# Side-chain substitutions in a nanobody against a DNA mismatch endonuclease

The target is a DNA mismatch endonuclease from Betaproteobacteria, or possibly one domain of it. The site covers a helical face, a neighbouring β-strand and nearby loops.

Target sequence: MARVRSRNTAPELALRRALWHQGLRYRLTPKLPGTPDLCFVTKRVAIFVDGCFWHGCPQHYSAPAQNAEFWSHKVASNITRDRKADAALEAEGWTVMRVWEHELKSHLADVVARIEALLDAKN

Starting nanobody (VHH) sequence: EVQLVESGGGTVQPGGSLRLSCEVSGTTFNIIGMGWDRQAPGKQRELVATINIVGLIDYADSVKGRFAISRDKDKNTVYLEMNNLKPEDTAVYYCDVLQQDPVFGVNKFSWGQGTQVTVSS

Modelled complex:
Amino acid sequence: MARVRSRNTAPELALRRALWHQGLRYRLTPKLPGTPDLCFVTKRVAIFVDGCFWHGCPQHYSAPAQNAEFWSHKVASNITRDRKADAALEAEGWTVMRVWEHELKSHLADVVARIEALLDAKN
Amino acid sequence: EVQLVESGGGTVQPGGSLRLSCEVSGTTFNIIGMGWDRQAPGKQRELVATINIVGLIDYADSVKGRFAISRDKDKNTVYLEMNNLKPEDTAVYYCDVLQQDPVFGVNKFSWGQGTQVTVSS
């Protein structure tokens, strides 16, 4: 049975390393709705790194060939949970950014630049 | 500025049906999801049904099998068909839209003004 890692994946670690090198000082494991993967407390920016299958990525989501209704329901409930977390964070004054894992794999520098620009805009 | 216009509410007897609609306009952001929330007197707003950009749908347990959400992508319109209505379904129903700004990729929720649904004998 293959071990499944839900945190500290290679794309997630690459993002954190790149942000740290740019002088951007995030916090891990915040006690916030939905448990963002990282946040910037002073600027109130919460960042989630979403896996493409479990969060319904438009580019990569495809219903499994077997038990499609069951798996589609599981993915739909994850999306509902994400929407509830986003709404709760927004109600508490947080800005929510969700980044697809595939973006970190193929466009890491663009993601870092977007985060940097977002943090600058919130001054 | 995004605008959400709900219609289709009203008063019906138990067991009746209503069809809500909500047209979304006035936004340059990407619409990545739509849904319906409701708030009964003295209760918290609850998520009733959602549909996302890839067509994945979820319902609150209390409405499964009775309510059906759908959307018309060409018109940025979301619908809620409500069947076998019960007094417990009495609430103000709000359309919601999840948007994503194209510059930063930041998510933003917006809600409409709501439409009243009353189920009474």

Nothing here was measured: all structures and outcomes are computed predictions. Numbering is sequential along each chain, with no antibody scheme. Each variant is built on the current lead, initially the starting nanobody, and compared with it.

## 1. T50G

Under T50G, predicted binding to the target is far worse. Binder T50, in CDR2, rests against target R83, and with glycine there the complex can no longer be modelled reliably. Losing the side chain may remove support for both R83 and the loop itself. T50 stays.

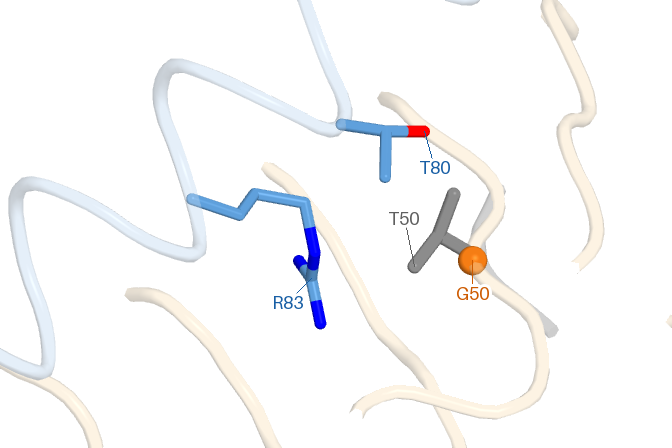
T50G beside target T80 and R83, with the old side chain in gray, the new one in orange and target residues in blue. Here and below, any dashes link polar atoms that lie close in one sampled model; only those that persist from model to model count as bonds in the text.

## 2. F109L

F109L renders the binder stickier toward the target in the prediction. In CDR3, F109 lies against target R83, D86 and A87, with a backbone hydrogen bond to E90. Leucine keeps the A87 contact and that bond but lets go of R83 and D86, while binder T50 also eases off R83.

Lost contacts don't explain a gain, though a smaller aliphatic group may sit more comfortably on this helix. This variant becomes the current lead.

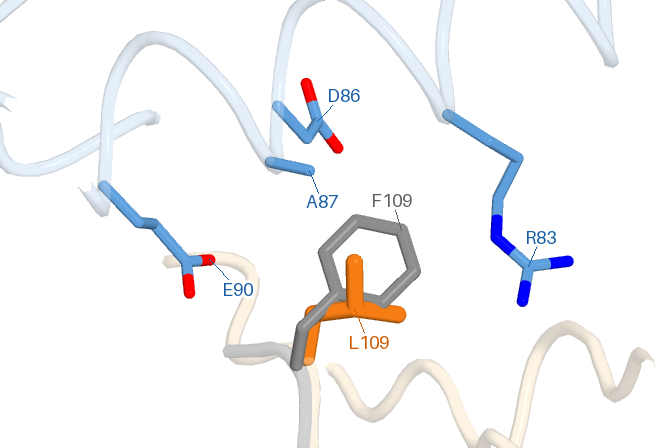
F109L with target R83, D86, A87 and E90.

## 3. D58P

Of the current lead and the D58P variant, the lead is the better predicted binder by far. D58, in CDR2, touches target A76 and T80 and hydrogen-bonds to T80. The proline variant has no dependable placement on the target. Proline cannot supply that side-chain bond and may also distort the backbone, so D58 is kept.

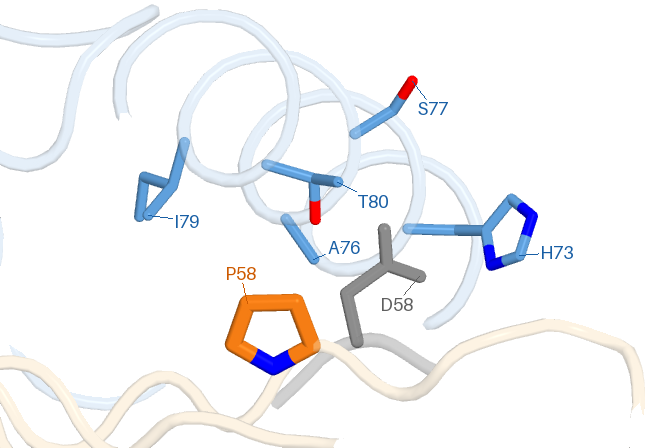
D58P with target A76, S77, I79 and T80.

## 4. D58V

Against the target, the D58V variant is predicted to perform far worse than the current lead. Valine touches target A76 and I79 but loses T80. Binder L47, N52 and L56 also slip off target K84, I79 and S72 respectively, and a new contact between binder F104 and target A121 doesn't compensate.

Neither proline nor valine can make the T80 hydrogen bond, which suggests that it helps align CDR2. The lead is unchanged.

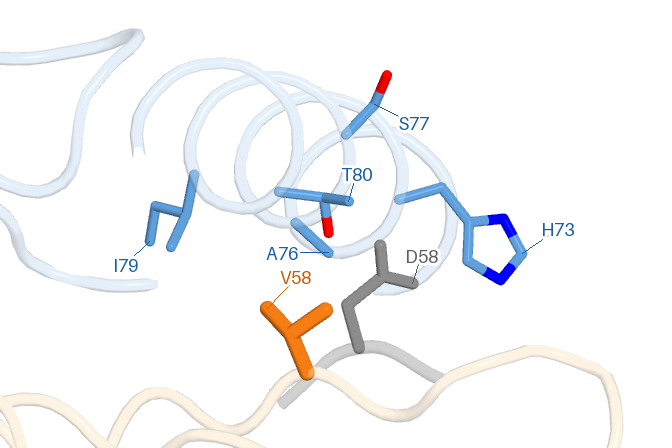
D58V with target A76, S77, I79 and T80.

## 5. V103Q and K108A

Relative to the current lead, V103Q and K108A together make a much poorer predicted binder. Both are in CDR3. Before and after, position 103 only grazes target R114 and position 108 only grazes E90, and binder T50 even gains a hydrogen bond to target T80.

The contacts don't account for the drop, and neither substitution can be singled out. Both are dropped.

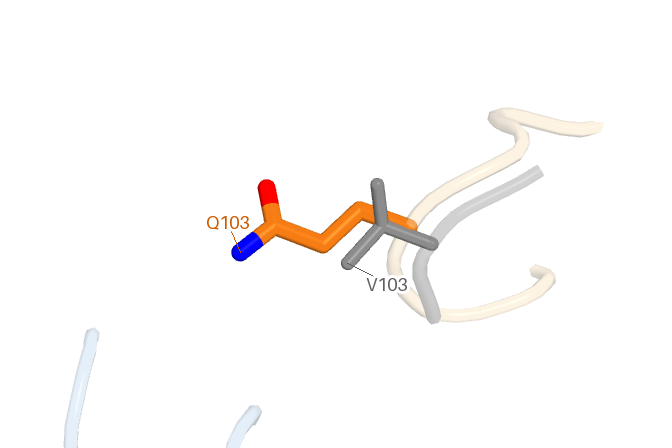
V103Q, with no target residue close enough to be drawn.

## 6. G105Y

With G105Y, binding holds steady, per the model. This CDR3 glycine just brushes target V96, M97, R98 and R114. Tyrosine settles against M97, E103 and R114, hydrogen-bonds to the latter two, and makes a backbone-to-backbone bond with R98.

The richer interface brings no clear benefit, perhaps because burying polar groups costs about what the new bonds repay. The lead keeps G105.

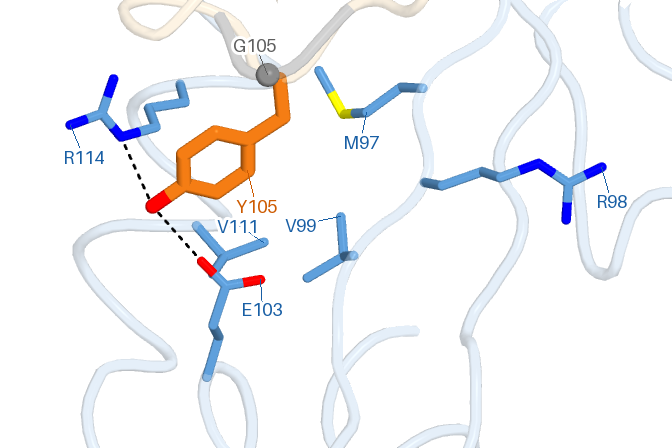
G105Y with target M97, R98, E103 and R114.

## 7. V54G and L109F

Under V54G and L109F, modelled binding is far worse. In the lead, V54 of CDR2 sits against target P58, while L109 of CDR3 touches A87 and bonds through its backbone to E90. The variant yields no trustworthy complex.

L109F undoes an earlier gain, but the starting design docked with F109 and differs from this variant only at 54. That points to V54G, perhaps through lost hydrophobic contact or a looser loop. Neither is kept.

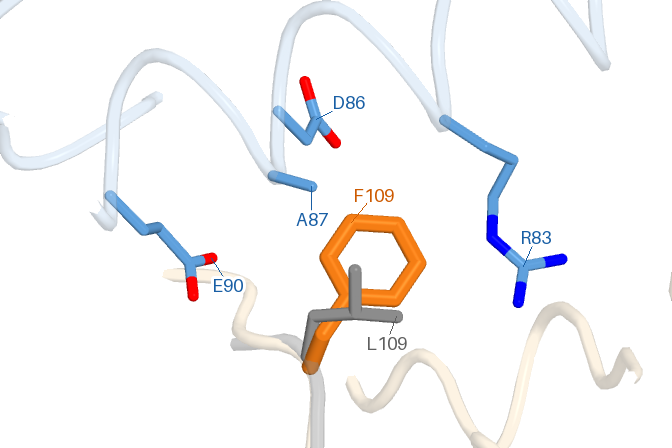
L109F overlaid on the earlier design's pose, with target R83, D86, A87 and E90.

## 8. T50Y and G105Y

Together, T50Y and G105Y render the binder stickier in the prediction. T50 only skims target T80 and R83 in the lead, whereas Y50 lies against I79 and R83. Y105 contacts target M97, V99, E103 and R114, with a hydrogen bond to E103 and a backbone bond to R98.

Binder framework residues also engage target R83, D37 by a salt bridge and L47 by packing. Meanwhile binder L98 leaves R83 and W111 leaves A87. Since G105Y alone was neutral, T50Y is the likelier contributor, its ring suiting both isoleucine and the long arginine side chain. Both enter the current lead.

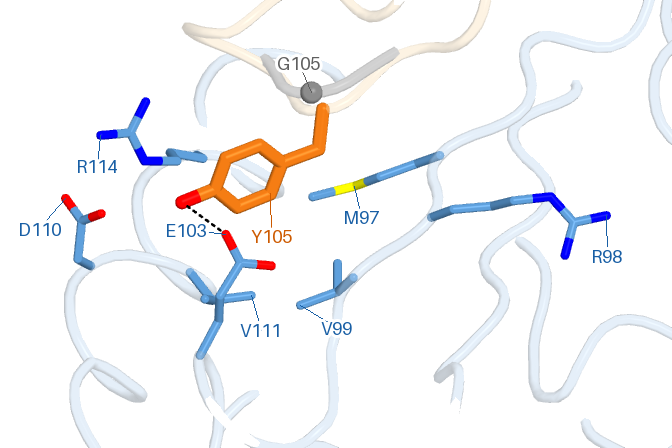
G105Y in the double variant, with target M97, R98, V99, E103 and R114.

## 9. N107K

Between the current lead and the N107K variant, the prediction strongly favors the lead. N107, in CDR3, hydrogen-bonds to target D86 and pairs backbone to backbone with V96. With lysine, the model finds no convincing way to dock the binder.

A positive charge near D86 looks attractive, but lysine is probably too long to reproduce asparagine's geometry beside the strand. N107 stays.

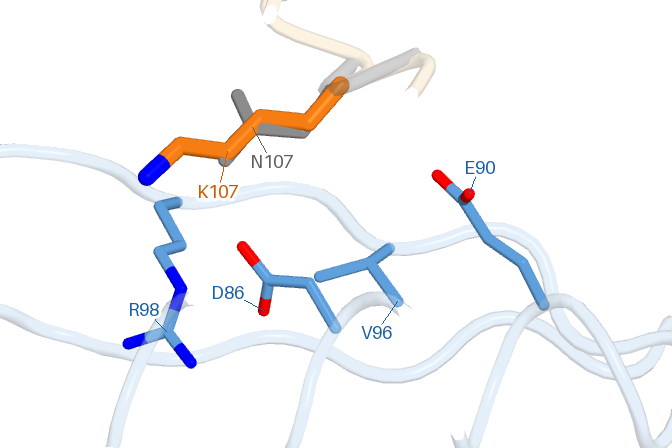
N107K with target D86, E90, V96 and R98.

## 10. N52Y

The N52Y variant is expected to perform far worse against the target than the current lead. N52, in CDR2, nestles against target I79, and tyrosine leaves the binding mode uncertain. With Y50 already on I79, there may be no room for another ring. The lead retains N52.

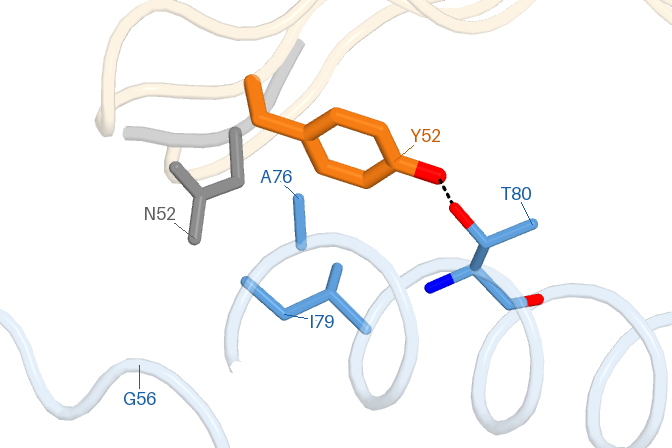
N52Y with target G56, A76, I79 and T80.

## 11. V106P

Relative to the current lead, V106P makes a far poorer predicted binder. V106, in CDR3, fits against target T95 and L118, and no reliable complex emerges with proline. Its neighbours, binder Y105 and N107, both bond to the target strand's backbone, so proline plausibly disrupts the extended shape they need. V106 remains.

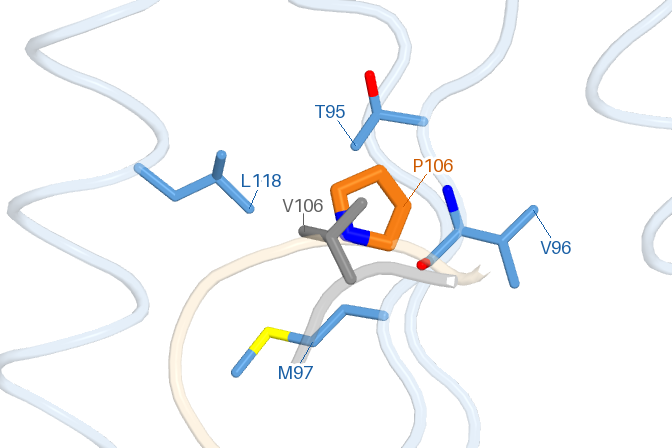
V106P overlaid on the earlier design's pose, with target T95, V96, M97 and L118.

## 12. L98I

With L98I, binding drops sharply, per the model. Binder L98, in CDR3, has only a glancing contact with target D86, while isoleucine presses against R83. The added contact doesn't explain the loss, although branching closer to the backbone might crowd R83 or shift the loop. L98 is kept.

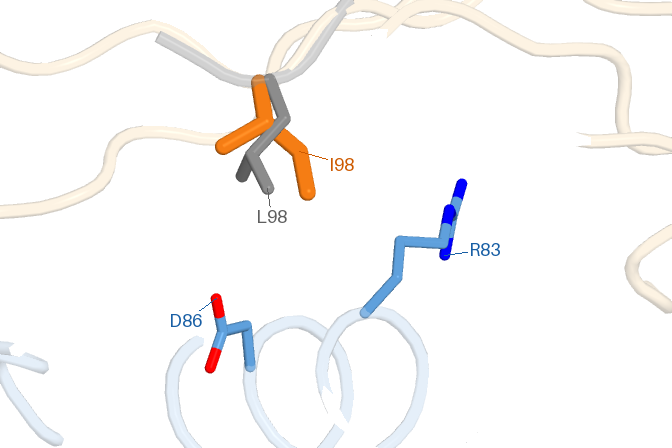
L98I with target R83 and D86.

## 13. Y105G

Under Y105G, predicted binding is essentially unaffected. Returning to glycine gives up the packing on target M97, V99, E103 and R114 and the bonds to R98 and E103. Binder F104 picks up a backbone hydrogen bond to R114.

This variant isolates T50Y from the earlier pair and supports it as the source of that gain. With no improvement here, the lead keeps Y105.

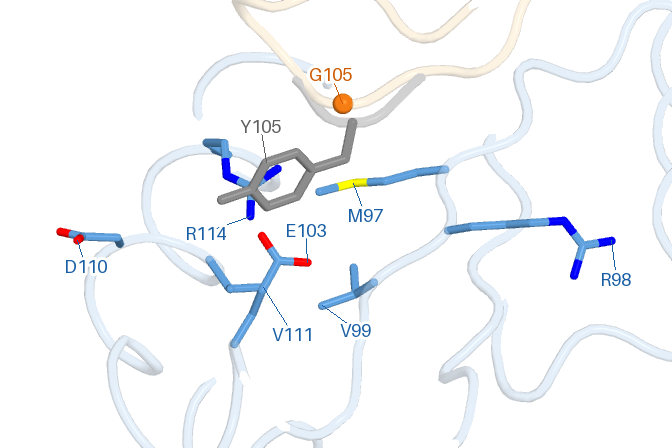
Y105G with target M97, R98, V99, E103 and R114.

## 14. Q100R

In the model, Q100R renders the binder stickier toward the target. Q100, in CDR3, hydrogen-bonds to the backbone of target R98. Arginine preserves that bond and adds a salt bridge with target E103. The gain probably comes from reaching a complementary charge without sacrificing the existing bond. This variant becomes the current lead.

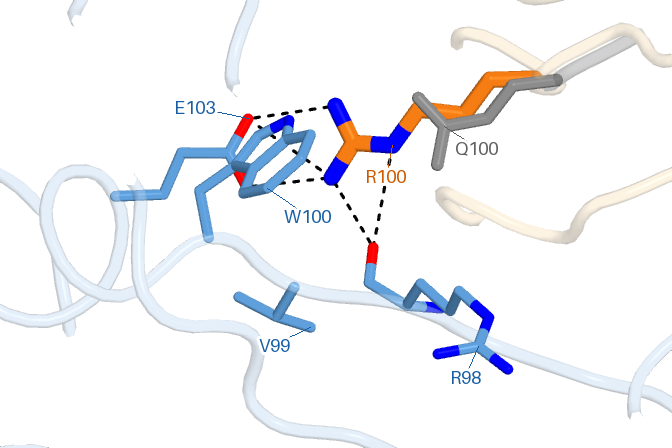
Q100R with target R98, V99, W100 and E103.

## 15. Y50K

Of the current lead and the Y50K variant, the lead is by far the better predicted binder. Y50 covers target I79 and R83, whereas the lysine variant cannot be placed with any certainty. Lysine removes the ring and would put a positive charge beside R83.

Taken with glycine and threonine, this suggests that position 50 wants uncharged bulk. Y50 stays.

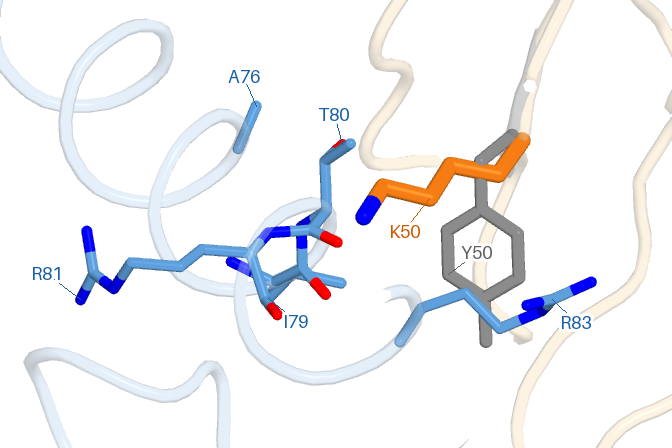
Y50K overlaid on the earlier design's pose, with target I79, T80 and R83.

## 16. D96E

The D96E variant is predicted to perform on par with the current lead. D96, in CDR3, forms a salt bridge with target R83. Glutamate keeps the bridge and adds some packing against the same arginine, so charge appears to matter more here than length. The lead retains D96.

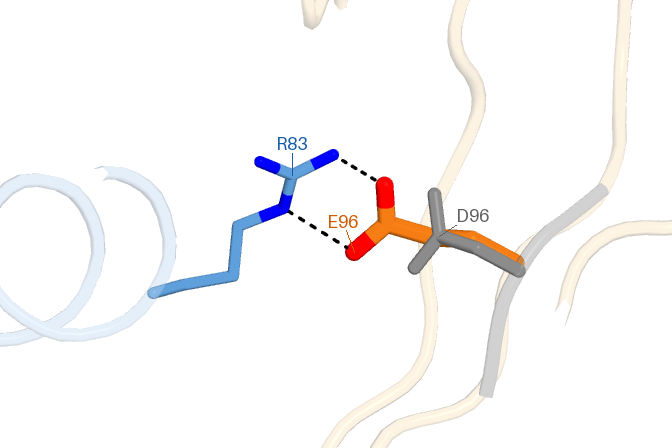
D96E with target R83.

## The final design and what the target wants

The best design overall carries T50Y, Q100R, G105Y and F109L. It is predicted to bind far better than the start, with a confidently modelled interface.

Final sequence: EVQLVESGGGTVQPGGSLRLSCEVSGTTFNIIGMGWDRQAPGKQRELVAYINIVGLIDYADSVKGRFAISRDKDKNTVYLEMNNLKPEDTAVYYCDVLQRDPVFYVNKLSWGQGTQVTVSS

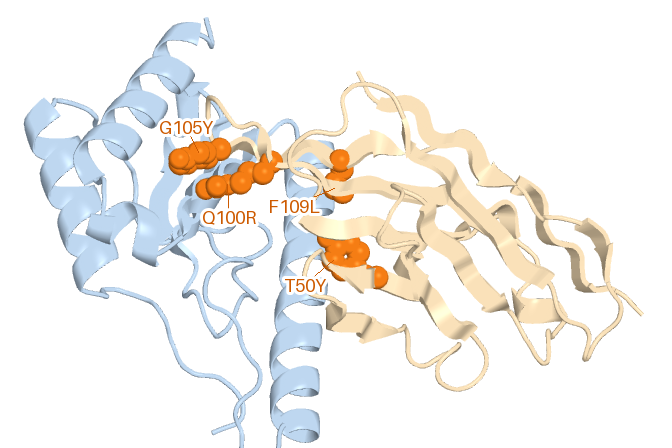
The final complex, with the target in pale blue, the binder in pale orange and side chains that differ from the start as orange spheres.

On the helical face, the predictions favor surrounding target R83 with acids and uncharged bulk. Binder D37 and D96 supply the salt bridges, with glutamate equally acceptable at 96, and Y50 covers I79 and R83. The rest of CDR2 does best with a compact N52 against target I79, a hydrophobic V54 against P58 and D58 hydrogen-bonded to T80. In CDR3, leucine is preferred over phenylalanine at 109 and over isoleucine at 98.

Along the strand, they favor binder V106 against target T95 and L118, N107 bonded to D86 and V96, and R100 reaching E103. Position 105 accepts glycine or tyrosine despite their very different contacts.

The substitutions to avoid, by these predictions, are glycine at 50 or 54, lysine at 50 or 107, tyrosine at 52, proline at 58 or 106, valine at 58, and V103Q combined with K108A.